# A nanobody against a Chishuiella changwenlii sorting-domain protein

A phenylalanine on a β-strand is the landmark of this site, which it shares with a tyrosine, an arginine and an isoleucine-bearing loop. The target is the Por secretion system C-terminal sorting domain-containing protein of Chishuiella changwenlii, and the binder is a nanobody. All structures and binding effects here are computed, not measured.

Target: MKHVILFLSFFILTLGTASAQSRFDQDKAPISLYPNPASVSFTVKFESPSKINTVAVYSIIGNEVMSKKYEGNSKLNFNIQSLKKGKYIVRVFNNDGSTETLSLIKN

Starting nanobody: QVQLVESGGGLVQAGGSLRLSCAASGFIFGLDLMRWYRQAPGKEREWVAAILLGSGTTYYADSVKGRFTISRDNAKNTVYLQMNSLKPEDTAVYYCNVEKYHEDGPSTDYWGQGTQVTVSA

Modelled complex:
């Protein structure tokens, strides 16, 4: 019984380590997006030390409609006056290949 | 469920070229992101390149910019990595990855088995 418990404990620890995959290998900056819904513009705000490479906006079918490279700012502003009304996807690409995704509603 | 199969690895001399392929089975979608990673023995896995399947927009790690090109053939459900000007430090197992977008939950990652690339001096 003692050896079975030890193996189960080791096995659980190994599974927990494996569950912390490369997609979440590094700390991600908490991000927020406002206003949402937005009409003229929206802002992406970064709260933690940044590993961010690019923030991009996509249509729901995956077409990129705009992007900006991160240059050390705590905020990025996007002018969306020209976008059609609807739902968009905002994706943050990090330097390690990981991403964070938020929804944007354009009025 | 997505399955990924890499191919095209091999032995090449420094300065040479290889083209890796990643064939996907199952449904992939325009908001899905396909990526290449690599892992050398005793090192952590590192990201190499990414492509968004809908737009074709590409992203590269600094270590490979100008030498590697990621591309897609959506009709074949296949992503490629053209590797030029290869260096011994490019030696690794190369893995294909898909990050599937989900509207109502976290993204899901799928991984291929890897293909070995060996660059000799």
């Amino acid at each position: 019984m003692k050896h079975v418990i030890l193996f189960l404990s080791f096995f659980i620890l190994t599974l927990g380590t494996a569950s912390a995959q490369s997609r979440f290998d590094q700390d991600k900056a908490p991000i927020s997006l406002y206003p949402n819904p937005a009409s003229v513009s929206f802002t992406v705000k970064f709260e933690s030390p940044s590993k961010i490479n690019t923030v991009a906006v996509y249509s729901i079918i995956g077409n990129e409609v705009m992007s900006k490279k991160y240059e050390g700012n705590s905020k990025l502003n996007f002018n969306i006056q020209s976008l059609k009304k609807g739902k968009y996807i905002v994706r943050v690409f990090n330097n390690d290949g990981s991403t964070e995704t938020l929804s944007l509603i354009k009025n | 469920q997505v399955q990924l199969v890499e191919s095209g690895g091999g032995l090449v001399q420094a300065g040479g070229s290889l083209r890796l392929s990643c064939a996907a089975s199952g449904f992939i979608f325009g908001l899905d992101l396909m990526r290449w990673y690599r892992q050398a023995p005793g090192k952590e896995r590192e990201w190499v390149a990414a492509i968004l399947l809908g737009s074709g927009t590409t992203y590269y790690a600094d270590s490979v910019k100008g030498r590697f090109t990621i591309s897609r053939d959506n009709a074949k459900n296949t992503v490629y990595l053209q590797m030029n000007s290869l260096k011994p430090e490019d030696t690794a197992v190369y893995y294909c990855n898909v990050e599937k977008y989900h509207e109502d939950g976290p993204s899901t990652d799928y991984w291929g088995q890897g293909t070995q690339v060996t660059v000799s001096a």

Numbering is sequential along each chain and follows no antibody scheme. Each round makes replacements in the baseline, the best design so far, and is compared with it.

## Round 1: R35Q/T57S/Y59G

The binder's Arg35 (CDR1) hydrogen-bonds to the backbone of target Gly97. In CDR2, Thr57 bonds to target Glu64, while Tyr59 rests on target Thr54 and Phe93 and bonds to Tyr58 and Glu64. Shortening all three is predicted to weaken binding greatly. No reliable pose emerges, plausibly because several supports go at once.

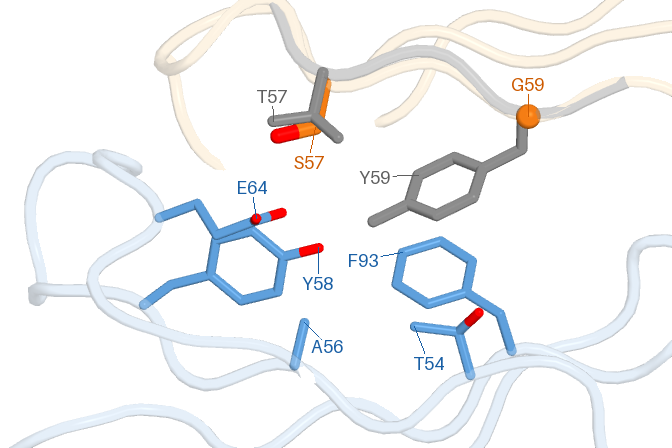
Y59G and T57S overlaid on the earlier pose near target Thr54, Tyr58, Glu64 and Phe93, with old side chains gray, new ones orange and target residues blue. Only one of the repeated predictions is pictured each time, with dashes for its possible hydrogen bonds; the text follows the consensus of the predictions, so the two can differ.

## Round 2: G54N

Gly54 in CDR2 only brushes the target's Ile61–Asn63 loop. With asparagine here, predicted binding is essentially unchanged, and the baseline stays. Asn54 bonds to target Asn63 and the Gly62 backbone, but the pose shifts and the binder's Ser55, Thr57 and Tyr59 each lose a hydrogen bond. Gains and losses seem to cancel.

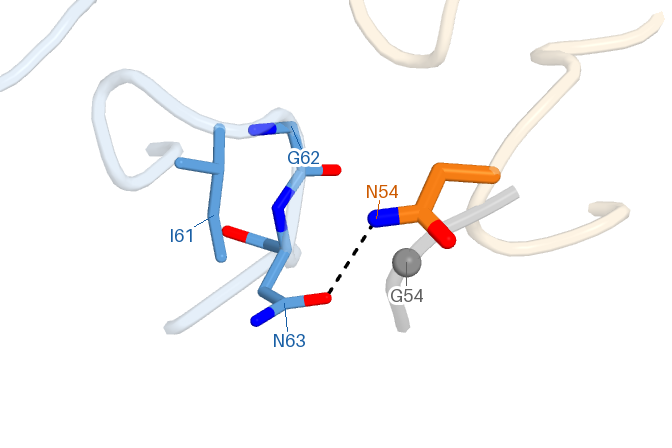
G54N beside target Ile61, Gly62 and Asn63.

## Round 3: L52M/G54N/S107K

Leu52 in CDR2 lies against target Tyr58, Gly54 skims the loop, and Ser107 in CDR3 has no lasting contact. The combination is predicted to strengthen binding and becomes the baseline.

Met52 keeps the Tyr58 contact, Asn54 bonds to target Asn63 and the Ile61 backbone, and the long Lys107 reaches both side chain and backbone of target Thr99. These new bonds may outweigh those lost from Ser55 to target Gly62 and from Tyr59 to target Tyr58, though no single replacement can take the credit.

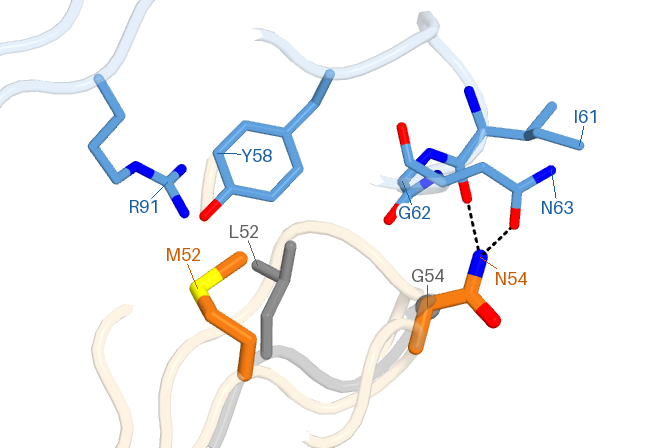
G54N and L52M with target Tyr58, Ile61, Gly62, Asn63 and Arg91.

## Round 4: K107R

Lys107 hydrogen-bonds to target Thr99. Arginine, though also long and positive, is predicted to weaken binding, so lysine stays. Arg107 makes the same bonds, while the binder's Tyr59 loses touch with target Thr54 and its Glu103 packs against target Lys87. The contacts give no clear explanation.

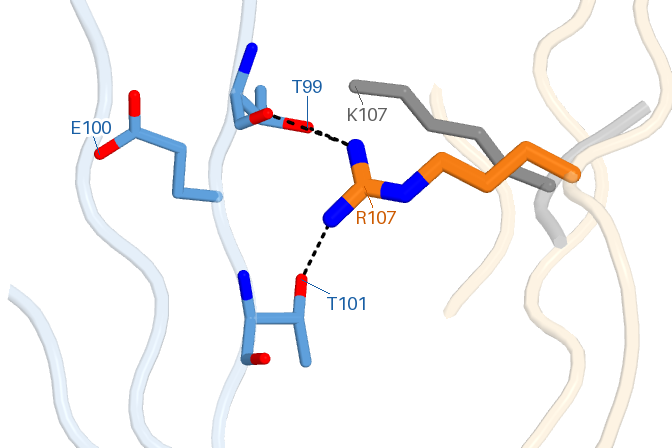
K107R near target Thr99, Glu100 and Thr101, with the old binder overlaid on the new pose.

## Round 5: L33I

Leu33 in CDR1 sits against target Phe93. Its isomer isoleucine is predicted to strengthen binding and enters the baseline. Ile33 leans on target Arg91 instead, and its branched shape may suit the nonpolar stem of that side chain. Binder Lys65 also moves away from the like-charged target Lys69, but that happens in round 4 too, without a net benefit.

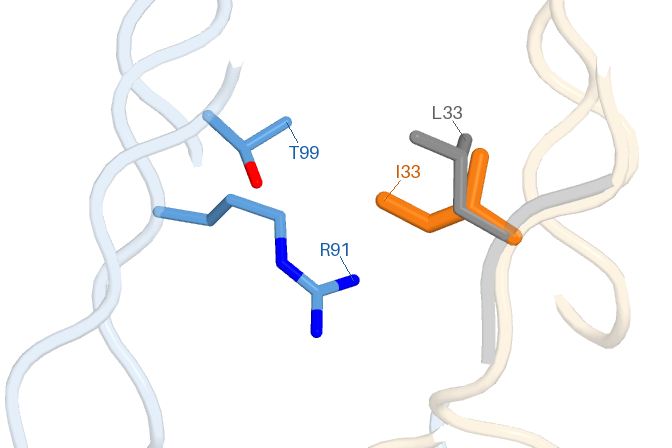
L33I near target Arg91 and Thr99, with the old binder overlaid on the new pose.

## Round 6: L31I/I33E

Leu31 in CDR1 nestles among target Tyr58, Ile60, Gly62 and Ile89, with a backbone hydrogen bond to Arg91, the residue Ile33 rests on. A large loss of binding is predicted for the pair, which is dropped. The model finds no convincing complex. Glutamate might have paired with Arg91, but burying a charge is costly, and isoleucine may fit poorly at 31.

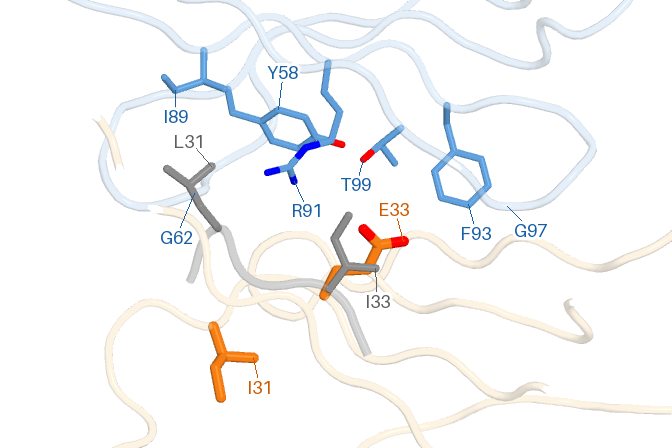
L31I and I33E overlaid on the earlier pose near target Tyr58, Ile89, Arg91 and Phe93.

## Round 7: L31D/N54Q

Leu31 occupies its largely nonpolar niche, and Asn54 bonds to target Ile61 and Asn63. These replacements are predicted to weaken binding sharply and are not kept. The pose becomes uncertain. Aspartate probably pays for shedding water among hydrophobic neighbors, and the longer glutamine may overshoot asparagine's partners.

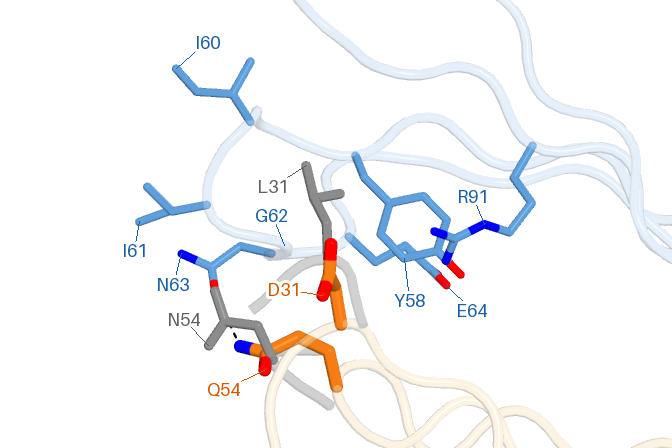
L31D and N54Q with target Tyr58, Arg91 and the Ile60–Glu64 loop.

## Round 8: Y59W/Y101Q

Tyr59 covers target Thr54 and Phe93, and Tyr101 in CDR3 covers target Ile89 and Thr101. Predicted binding is much weaker with both replaced, so the tyrosines stay.

In a shifted pose, Trp59 keeps only Phe93, and Gln101 bonds to Thr101 but leaves Ile89. The binder's Met52 also loses a contact it has with Phe93 in the baseline. A new hydrogen bond apparently cannot repay the lost packing.

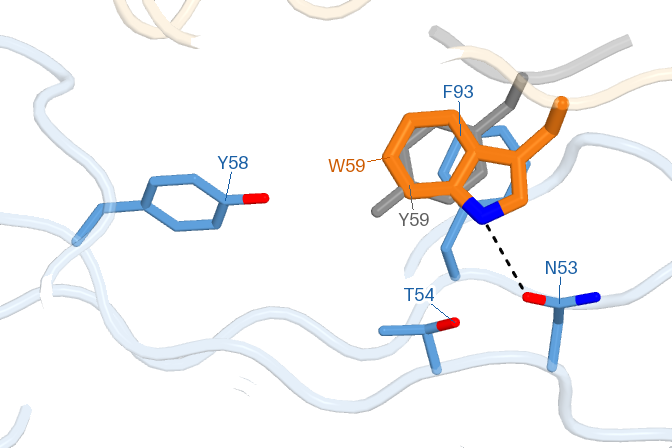
Y59W beside target Asn53, Thr54, Tyr58 and Phe93.

## Round 9: L31Y/R35Q/Y101F

Leu31 and Tyr101 both touch target Ile89, and Arg35 bonds to the Gly97 backbone. This set is predicted to weaken binding severely and is discarded. No dependable pose remains. Tyrosine may crowd position 31 and glutamine may fall short of Gly97, while the effect of removing the Tyr101 hydroxyl cannot be separated out.

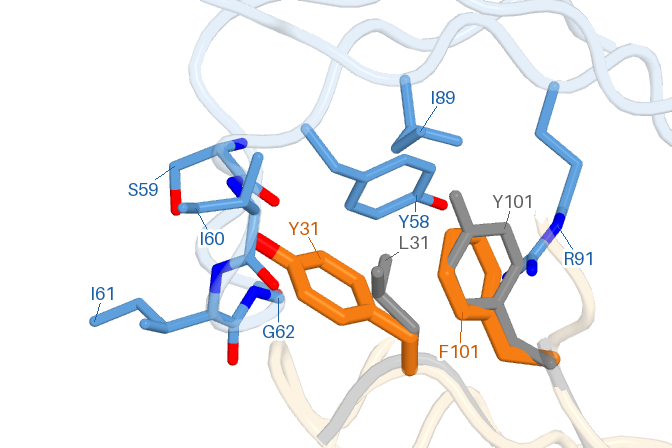
L31Y and Y101F overlaid on the earlier pose near target Tyr58, Ile60, Ile89 and Arg91.

## Round 10: G30D/K107L

Gly30 in CDR1 grazes target Ile61 and Gly62. Lys107 bonds to target Thr99, although it lies near the like-charged target Lys28. The prediction is far weaker binding, and the baseline holds.

Asp30 meets Ile61 and the binder's Arg35 picks up a bond to Thr99, but Leu107 has no stable partner. Losing lysine's hydrogen bonds and placing a charge against isoleucine could both contribute.

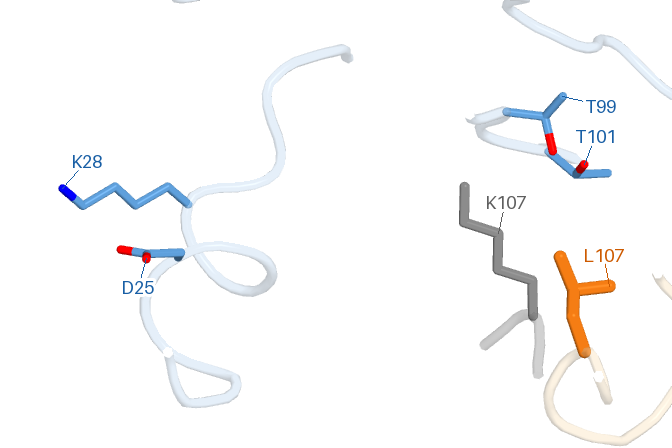
K107L with target Asp25, Lys28, Thr99 and Thr101.

## Round 11: L31I/R35N/D109S

Leu31 and Arg35 hold the target as before, whereas Asp109 in CDR3 makes no consistent contact. Together the replacements are predicted to weaken binding greatly, and none is kept. No trustworthy pose is found. The CDR1 changes are the likelier causes, since isoleucine branches closer to the backbone than leucine and asparagine lacks arginine's reach.

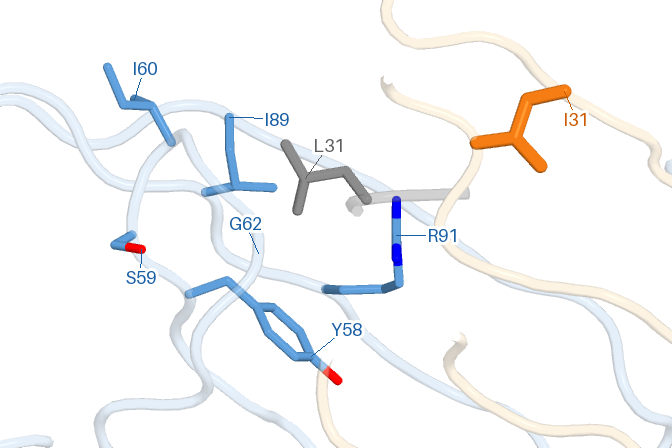
L31I overlaid on the earlier pose among target Tyr58, Ile60, Gly62, Ile89 and Arg91.

## Round 12: I33H/D109E

Ile33 rests on target Arg91, and Asp109 has no regular partner. Predicted binding falls steeply with this pair, leaving the baseline in place. His33 hardly reaches target Arg91 or Thr99, Glu109 remains unengaged, and the pose moves, although binder Tyr59 regains its bond to target Tyr58. The flat, polar histidine is probably a poor substitute for aliphatic packing.

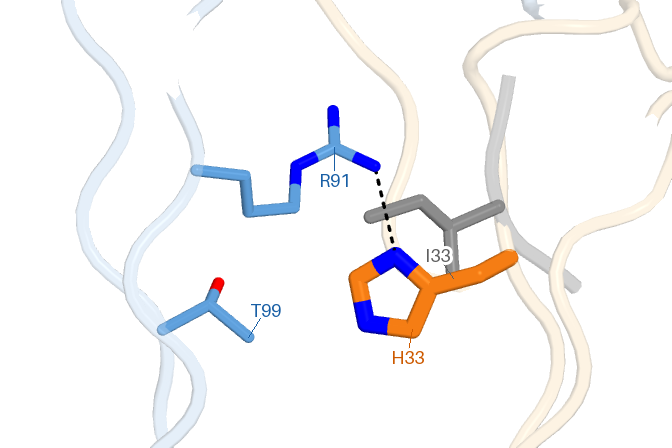
I33H beside target Arg91 and Thr99.

## Round 13: Y59S

Tyr59 lies across target Thr54 and Phe93. Serine alone is predicted to weaken binding drastically, so tyrosine stays. Ser59 holds no steady contact and the binder shifts: framework Trp47 leaves target Asn95, and Thr57 loses its bond to target Glu64. The tyrosine ring appears to position its neighbors as well as make contacts of its own.

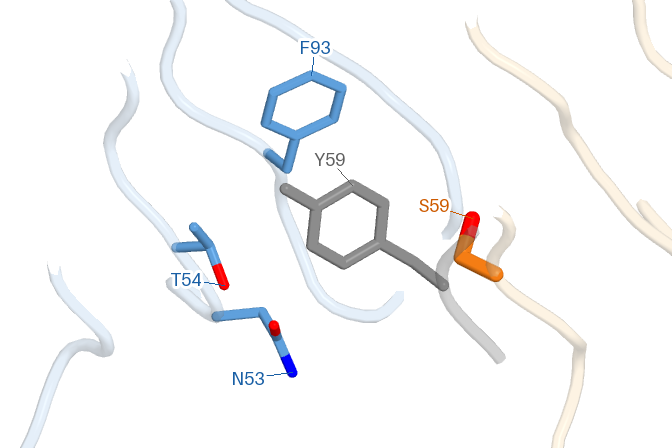
Y59S near target Asn53, Thr54 and Phe93.

## Round 14: R35N/N54I

Arg35 and Asn54 bond to the target backbone at Gly97 and Ile61 respectively. Much weaker binding is predicted when both change, and the variant is set aside. Its placement on the target is unresolved. Asparagine is probably too short at 35, and an isoleucine side chain cannot hydrogen-bond at 54.

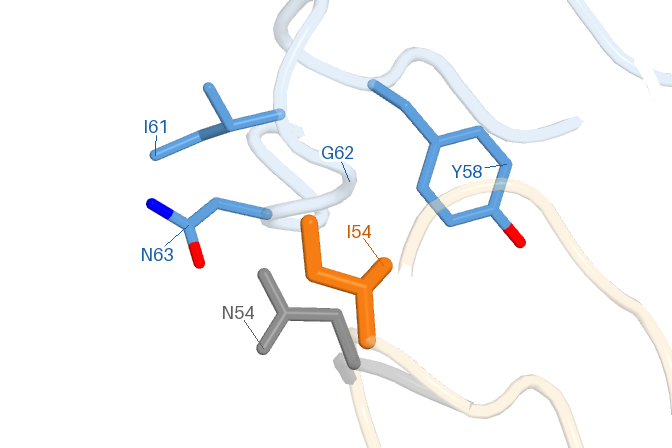
N54I overlaid on the earlier pose near target Tyr58, Ile61, Gly62 and Asn63.

## Round 15: L53V/S55A

In CDR2, Leu53 has no persistent target contact, and Ser55 lightly touches target Tyr58, Gly62 and Glu64. The two smaller residues are predicted to strengthen binding and join the baseline. Val53 still has no steady partner, but Ala55 restores the backbone-to-backbone bond with target Gly62 lost in round 3. Either replacement may help the loop settle into that position.

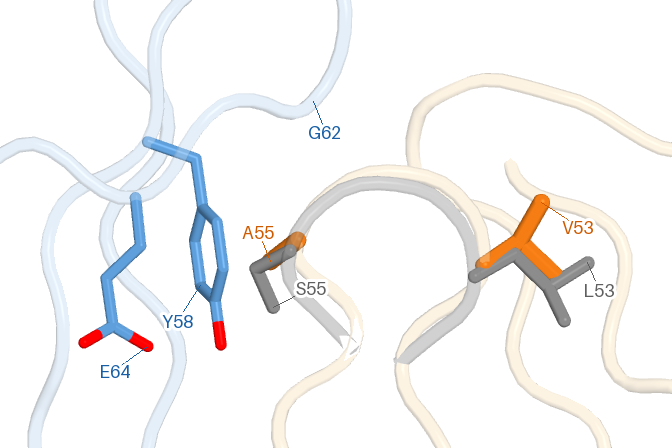
S55A and L53V with target Tyr58, Gly62 and Glu64.

## Round 16: L31Y/R35W

Leu31 fits against target Tyr58, Gly62 and Ile89, and Arg35 still bonds to Gly97. Aromatics at both positions are predicted to weaken binding heavily and are not adopted. No credible pose results. The rings may be too bulky, and tryptophan is unlikely to reproduce arginine's bond.

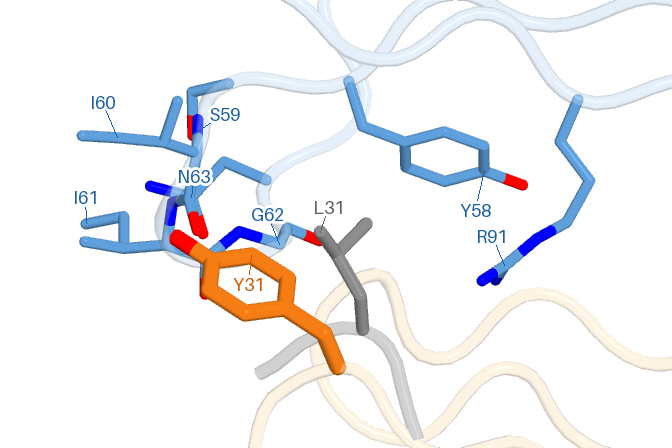
L31Y overlaid on the earlier pose near target Tyr58, Arg91 and the Ser59–Asn63 loop.

## Round 17: G30L/M52S

Gly30 skims target Ile61 and Gly62, while Met52 presses on target Phe93. The pair brings a large predicted loss of binding and is dropped.

Leu30 packs against Ile61, and Ser52 only grazes target Tyr58. As the pose shifts, binder Ile33 meets Phe93, Trp47 leaves it, and Ala55 loses its bond to target Gly62. Serine may leave a gap, or leucine may push the binder out of register.

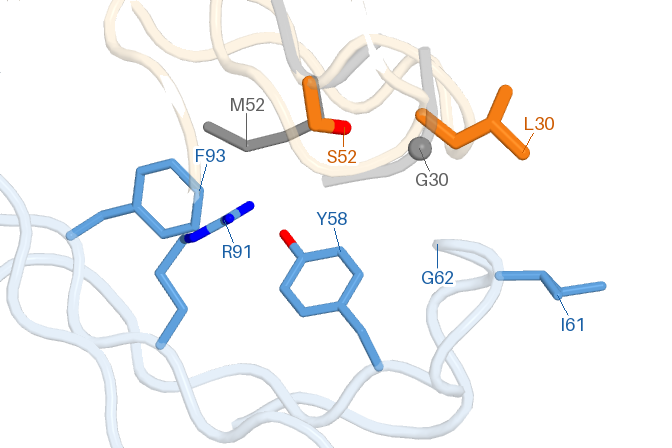
G30L and M52S with target Tyr58, Ile61, Gly62, Arg91 and Phe93.

## The resulting design

The best design is the round 15 baseline, carrying L33I/L52M/L53V/G54N/S55A/S107K. It is predicted to bind far more strongly than the start, with a confidently modelled interface.

Final nanobody: QVQLVESGGGLVQAGGSLRLSCAASGFIFGLDIMRWYRQAPGKEREWVAAIMVNAGTTYYADSVKGRFTISRDNAKNTVYLQMNSLKPEDTAVYYCNVEKYHEDGPKTDYWGQGTQVTVSA

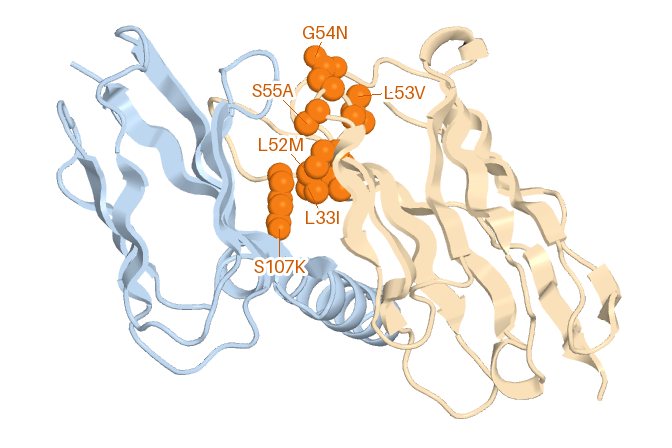
The whole final complex, with the target pale blue, the binder pale orange and side chains that differ from the start as orange spheres.

## What this target wants

The predictions favor hydrophobic cover for target Phe93, supplied by the binder's Trp47, Ala50, Met52 and Tyr59. Tyrosine at 59 has the most direct support, since replacing it with serine alone causes a large predicted loss. Nearby, they favor aliphatic residues in CDR1: Leu31 against target Tyr58, Gly62 and Ile89, and isoleucine rather than leucine at 33, against Arg91. Tyr101 adds a ring over target Ile89 and Thr101.

Around this core, the favored design bonds to the target backbone: Arg35 to Gly97, Asn54 to Ile61, Ala55 to Gly62, and Lys107, preferred over arginine, to Thr99. Binder Thr57 and Glu99 bond to target Glu64 and Thr99 respectively, and Glu103 forms a salt bridge with target Lys87.

The predictions argue against replacing Leu31 or Arg35, as every such variant lacks a reliable pose. They also disfavor polar residues at 33, serine at 52, leucine at 107 and added bulk at 30. All of these replacements come in combinations, so their individual costs remain uncertain.